Q: Which surface of the target does this nanobody cover? The target is a LytR/AlgR family response regulator from Streptococcus, perhaps only one domain of it, and numbers simply count along each chain.
Target sequence: MTDAELQEAIDSVLLHAYHNLSQTVSESAFVFKNGHSHIQVPFADILYFETSPTIHKVVLTTKSGHMEFYGKVSDIAKADDRLYQSHRSFVVNPENIVEVDRTNGIVHFENGESCFFSKLKLRGLIDRIEGR
Starting nanobody, the first template: QVQLVESGGGLVQPGGSLRLSCAASGIIGNIIMTGWYRQAPGKQRELVARSIGGYSTKYADSVKGRFTISRDNDKSTVYLQMNSLKPEDTAVYYCNIVQRYPDDDDTSDSWGQGTQVTVSS

Predicted starting complex, target first:
């Protein structure tokens, strides 16, 4: 094996490893970016997003905490098909739902967190939970 | 029309206690969320305590263990018990109630006018 052939083989392995790693990170993360905000969080940690009492802001609740950033819940639902807008004020991650209270219109998550869904959104919500 | 009237605010020394009340009238649906928010001068309004469906309760980290949200369903009254008060708790406190209407699946947010809490030695 010549030095040139060895260098080419090494370069090819590194390029493939880089591409595989980059793809894995993209699929495992939620990324949201607009003119004011750039957030990136592990998708599996997301419970829900909620409209903030502060105008033009959204609160993200994760398994470990929460953060506030500029945005709208409707734009967040459009940014990632894995999320579902359950209510005008809430966008949920169906992967982390543990129970749906149909009587009171409440979604329950791991860690005891909860938010709302509207009746018109119930079928779509159940489809997302079951299609997981 | 829903009207929320807060009471129980006032001046208190550090370490003291206050109990805020929020009397709701005009509720025609089911109350599905109750909450207390506060706003200090020059700051944005922040969540203090929130109860969803009576099962899920969330507190700001700064008040956890000192404040307790509760509700008297018979009187449509929401409470915030505030213990071990600190100067940084000084703010206007606002009651928030969300009801769900039985016939059209709609929800509505209602806010009180606020009650002043001042913690000062």

A: It covers a face built mostly from strands, with neighbouring loops and a short helical stretch. Target F116 and I106 form a greasy centre, met by the binder's I32 and M33 (CDR1), I52 (CDR2) and V98 (CDR3). Around it lie charges: target E50 on one side, R88 and K119 on another. The binder's R50 (CDR2) pairs with target E50, and its D106 (CDR3) with target R88. Structures and verdicts alike are computed here; nothing has been measured.

Q: Take D105R/D106R, two changes in CDR3. Binder D105 lies against target S118 and K119 and hydrogen-bonds to K119's backbone; D106 forms a salt bridge with target R88. Is this variant predicted to bind less well than the template?

A: Yes, less well, by prediction, so the template stays. The model gives no reliable placement for the new side chains. Two positive charges facing target R88 and K119 would probably repel them.

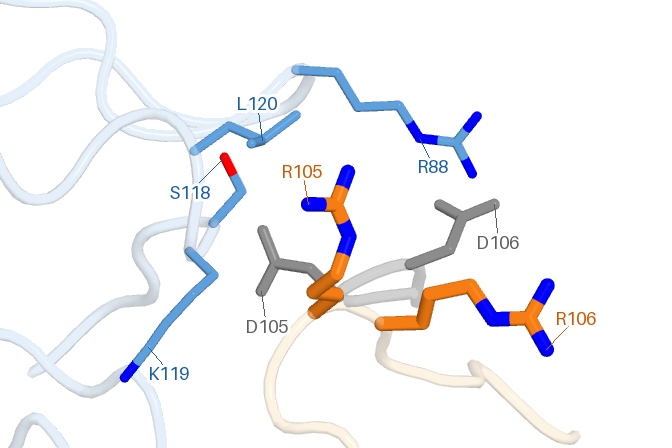
D105R/D106R, with the old side chains in gray, the new ones in orange, and target R88, S118, K119 and L120 in blue. Only one of the repeated predictions is pictured each time, with dashes for its possible hydrogen bonds; only those that persist from model to model count as bonds in the text.

Q: How would G53P/D105S change the interaction? Binder G53, in CDR2, only grazes target I106, while D105 has the K119 contacts just described.

A: It is predicted to weaken it, and the template is kept. No new contacts can be read with confidence. Serine lacks the negative charge that suits target K119, which may matter, but the proline arrives with it and the two effects can't be separated.

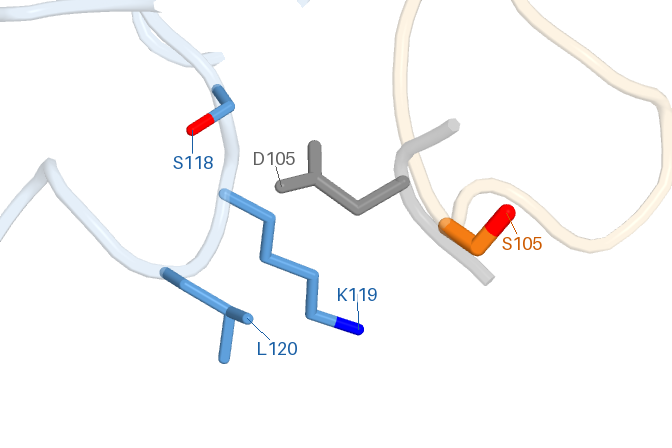
D105S, shown with target S118, K119 and L120.

Q: What is the expected binding outcome of I52Y/K58N relative to the template? Both sit in CDR2: binder I52 nestles against target I106, S114 and F116, and K58 hydrogen-bonds to target T61.

A: Likely impaired, so neither change is carried forward. The modelled contacts are too uncertain to interpret. Tyrosine is bulkier and more polar than isoleucine, perhaps a poor fit for that greasy patch, though the loss of lysine could equally be to blame.

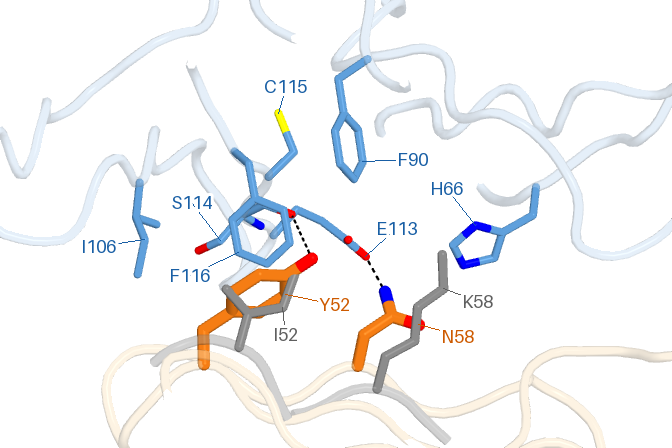
I52Y/K58N, shown with target H66, F90, I106, E113, S114, C115 and F116.

Q: How does Y55H/V98L alter the interaction? Binder Y55 (CDR2) lightly touches target H108, and V98 (CDR3) rests on target F116.

A: The interaction is predicted to be diminished, and the template stands. There is no trustworthy view of the new contacts, and the old ones don't explain the result: valine to leucine is a mild swap, and Y55 was doing little.

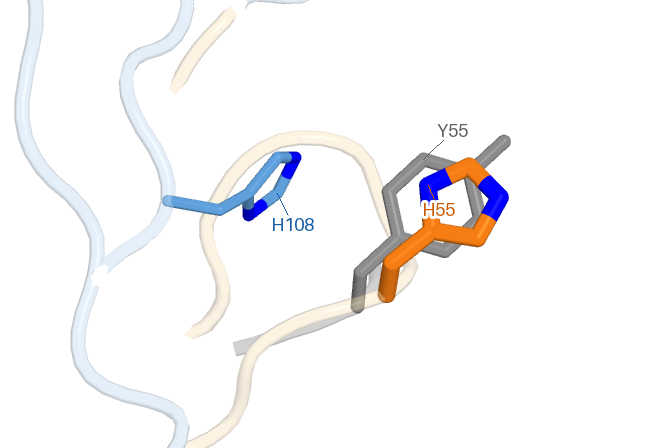
Y55H, shown with target H108.

Q: Is the S108E variant predicted to bind less well than the template? Binder S108, in CDR3, makes only slight contact with target R88.

A: No, about as well, according to the prediction, and the template is unchanged. E108 still makes only slight contact with R88, so the added negative charge seems to find no firm partner. Elsewhere, binder S56 gains contact with target S114 while V98 loses F116.

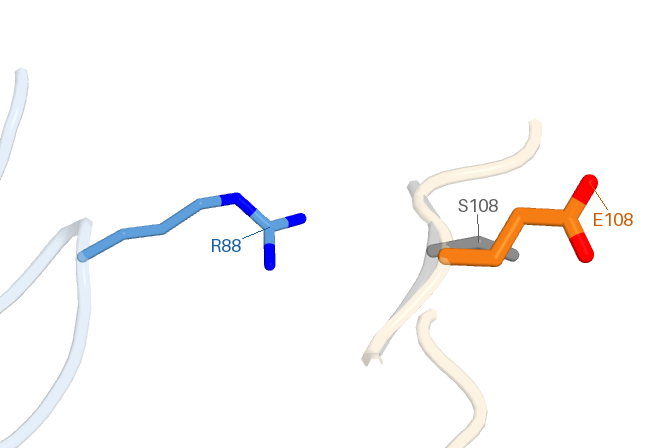
S108E, shown with target R88.

Q: How would I32F/T107Q change things? Binder I32 (CDR1) sits against target F116. T107 (CDR3) hydrogen-bonds to target H87 and R88, and its backbone also bonds to R88.

A: It would weaken the interaction, the model suggests, so the template remains. The new contacts can't be resolved. Both replacements are larger than the originals and may crowd the interface, but nothing here shows which one does the harm.

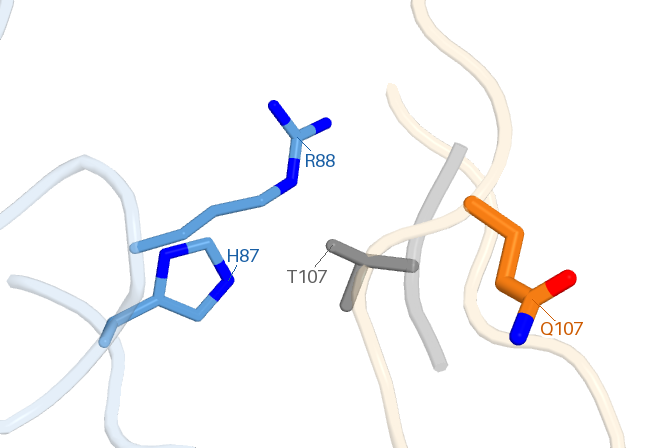
T107Q, shown with target H87 and R88.

Q: What outcome is expected for S56L, a single CDR2 change? Binder S56 hydrogen-bonds to the backbone of target G112.

A: Likely impaired relative to the template, which is retained. The leucine has no dependable modelled position, but its side chain cannot hydrogen-bond, so losing the link to G112 is a plausible reason.

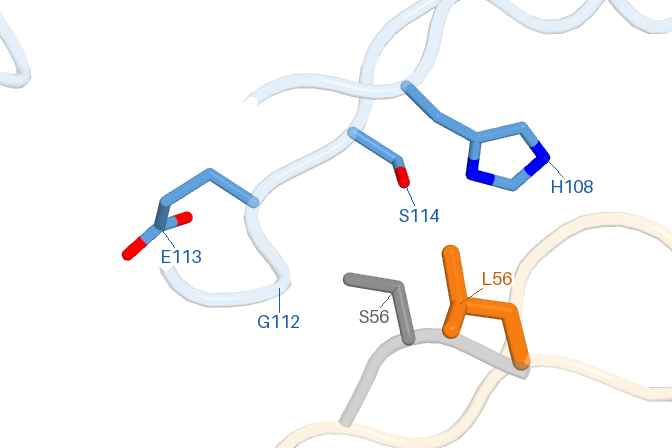
S56L, shown with target H108, G112, E113 and S114.

Q: How does K58R/D104E alter the interaction? Binder K58 (CDR2) hydrogen-bonds to target T61, and D104 (CDR3) has no steady contact.

A: It is predicted to be enhanced, and this variant becomes the template. R58 keeps T61 and adds a hydrogen bond to target Y48, contact with H66 and a salt bridge with E113. E104 just grazes target K119. Arginine's larger charged group probably helps it reach several partners, though the pair was tested together.

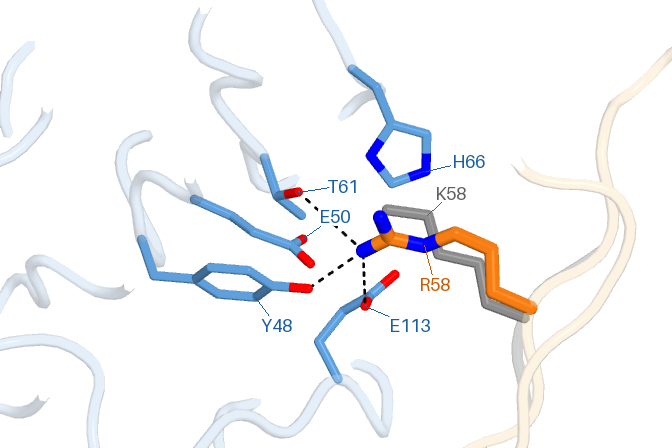
K58R, shown with target Y48, E50, T61, H66 and E113.

Q: Is R100Q/T107N, with both changes in CDR3, predicted to bind less well than this new template? Binder R100 hydrogen-bonds to the backbone of target F117 and lies along K119; T107 bonds to target H87 and R88.

A: No, about as well, by prediction, so the template holds. Q100 now rests on target N104, and N107 keeps only H87. In compensation, perhaps, binder N30 hydrogen-bonds to target N104 and I32 reaches I106. Framework Q44 trades target T54 for the backbone of I55.

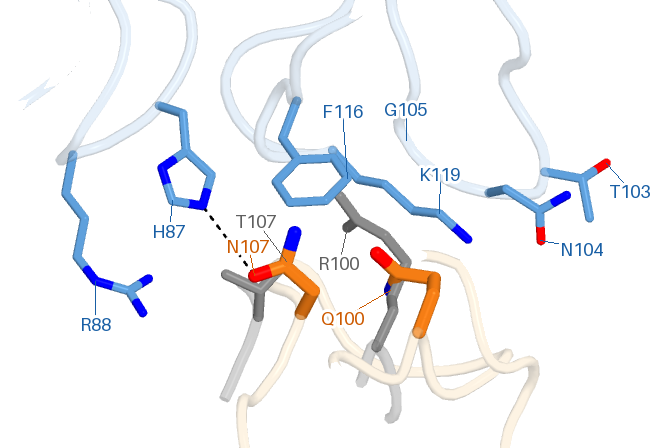
R100Q/T107N, shown with target H87, R88, T103, N104, G105, F116 and K119.

Q: How would D109E change the interaction? Binder D109, near the end of CDR3, lightly touches target R88.

A: It likely wouldn't change it, the prediction says, and the template stays. E109 has no steady contact, and the backbone bond from binder T107 to R88 disappears. The charge is the same and the original contact was slight, which may be why little changes.

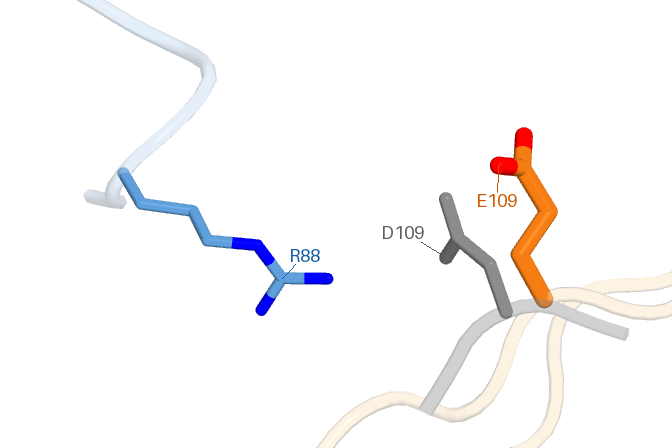
D109E, shown with target R88.

Q: What is expected of R58N/R100D? In the template, binder R58 engages target Y48, T61, H66 and E113, while R100 reaches F117's backbone and K119.

A: Likely severely impaired, so both arginines stay. The variant has no reliable modelled pose. Asparagine has no charge to offer target E113, which probably costs something, but the aspartate may contribute too.

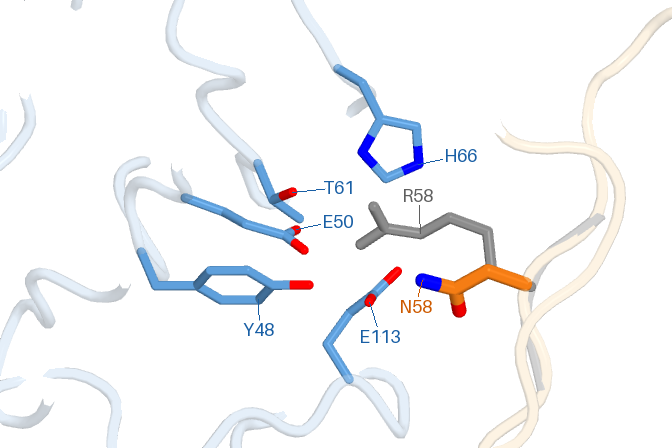
R58N, laid onto the earlier design's pose, with target Y48, E50, T61, H66 and E113.

Q: How does R50N alter the interaction? Binder R50, in CDR2, hydrogen-bonds to target Y48 and forms a salt bridge with target E50.

A: It is predicted to be greatly diminished, and the template keeps R50. The new contacts are unclear, but neutral asparagine cannot form that salt bridge, and this is the only change made.

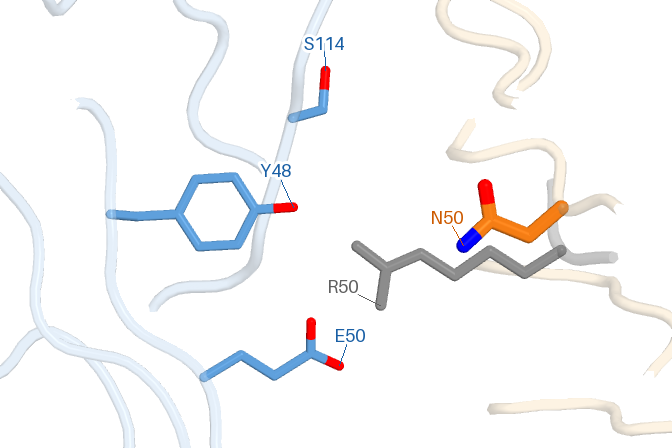
R50N, shown with target Y48, E50 and S114.

Q: Is Y55R/Y101P predicted to bind less well than the template? Binder Y55 (CDR2) rests on target H108, and Y101 (CDR3) has no steady contact.

A: No, it is predicted to bind better, and it becomes the template. R55 keeps H108, adds a hydrogen bond to it and forms a salt bridge with target E99. P101 still touches nothing steadily. Binder N30 now bonds to target N104, I32 reaches I106, and R58 bonds to H66. The new charge pairing is a likely help, but proline's share is unknown.

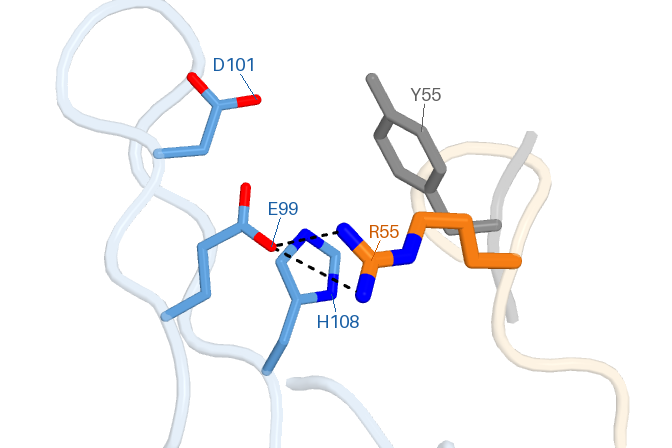
Y55R, shown with target E99, D101 and H108.

Q: How would R55L change the interaction, given that the template's R55 holds target E99 and H108?

A: It would weaken it, the model predicts, so R55 stays. L55 has no steady contact. Uncharged leucine can't pair with E99, and because it is the only change, the result supports a real role for arginine here.

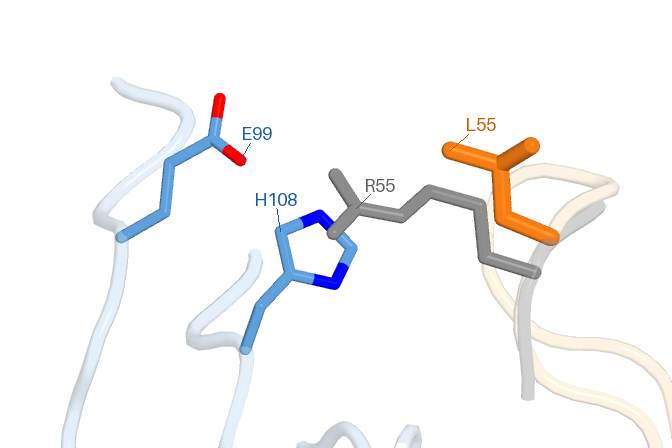
R55L, shown with target E99 and H108.

Q: What is expected of R50Y, which replaces the same binder arginine that pairs with target E50 and bonds to Y48?

A: Likely far worse than the template, which is kept. No confident contacts emerge. Tyrosine can hydrogen-bond but carries no positive charge, so the lost pairing with E50 again looks like the likely cause.

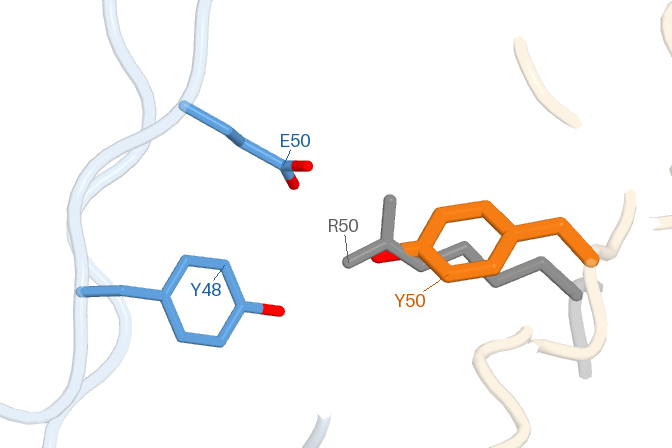
R50Y, shown with target Y48 and E50.

Q: How does N30D/R100E alter the interaction? Binder N30 (CDR1) hydrogen-bonds to target N104. R100 (CDR3) lies on N104 and bonds to the backbones of N104 and F117.

A: It is predicted to be greatly diminished, and the template stands. The whole pose shifts: E100 has no steady contact, D30 hardly meets N104, and binder I32 and V98 lose I106 and F116 respectively. New links, such as binder R58 with target E50, don't make up for this. Reversing the charge at 100 may be harmful, but N30D could share the blame.

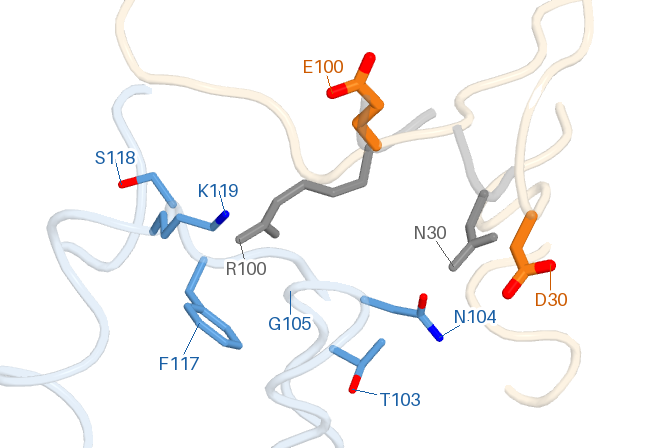
N30D/R100E, shown with target T103, N104, G105, F117, S118 and K119.

Q: Is R100Y, which replaces that same arginine on target N104 and F117, predicted to bind less well than the template?

A: No, it is predicted to bind better, and it is carried forward. Y100 gives up the backbone bonds but spreads over target T103, N104, G105 and K119. Binder P101's backbone now bonds to K119, and D109 forms a salt bridge with R88. A broad aromatic ring probably suits this surface, and here the change stands alone.

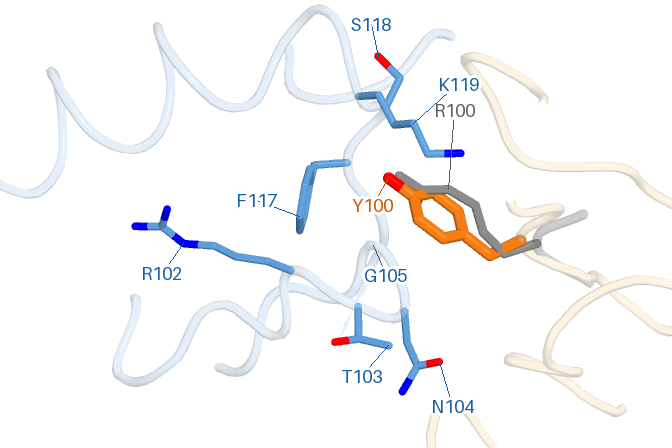
R100Y, shown with target R102, T103, N104, G105, F117, S118 and K119.

Q: So which design is best overall?

A: The last one, carrying K58R, D104E, Y55R, Y101P and R100Y. It is predicted to bind far better than the start, with moderate confidence in its interface.
Final nanobody: QVQLVESGGGLVQPGGSLRLSCAASGIIGNIIMTGWYRQAPGKQRELVARSIGGRSTRYADSVKGRFTISRDNDKSTVYLQMNSLKPEDTAVYYCNIVQYPPDEDDTSDSWGQGTQVTVSS

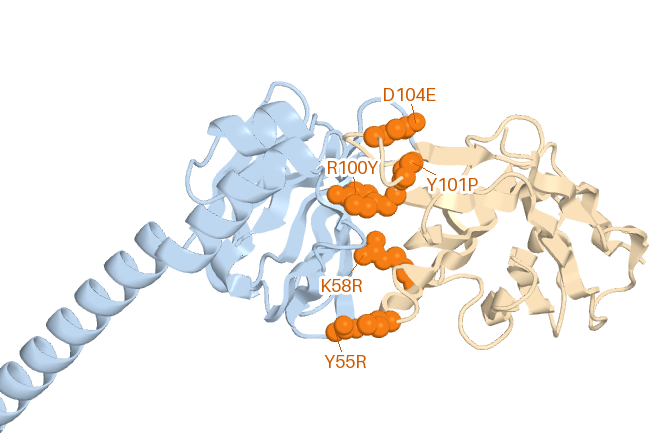
The whole final complex, with the target in pale blue, the binder in pale orange, and the side chains that differ from the start as orange spheres.

Q: What, then, does this target want from a binder?

A: The predictions favor three arginines in CDR2, facing the target's acids. R50, opposite target E50, has the clearest support: both neutral replacements, each tested alone, look far worse. R55, opposite E99, is backed by the leucine result. R58, opposite E113, looks valuable, but every test there came with a second change. Between R55 and R58, position 56 favors a small polar serine over leucine.

In CDR3, position 100 favors tyrosine. Glutamine was tolerated alongside T107N, while both variants with an acid there fared far worse, always with a partner change. Acids at 105 and 106 suit target K119 and R88, so positive charges there are best avoided. Positions 108 and 109 tolerate glutamate without gaining from it.

Around target F116 and I106, the predictions favor keeping I32, I52 and V98. Every variant that altered one of them looked worse, though each carried another change, so that advice is more tentative.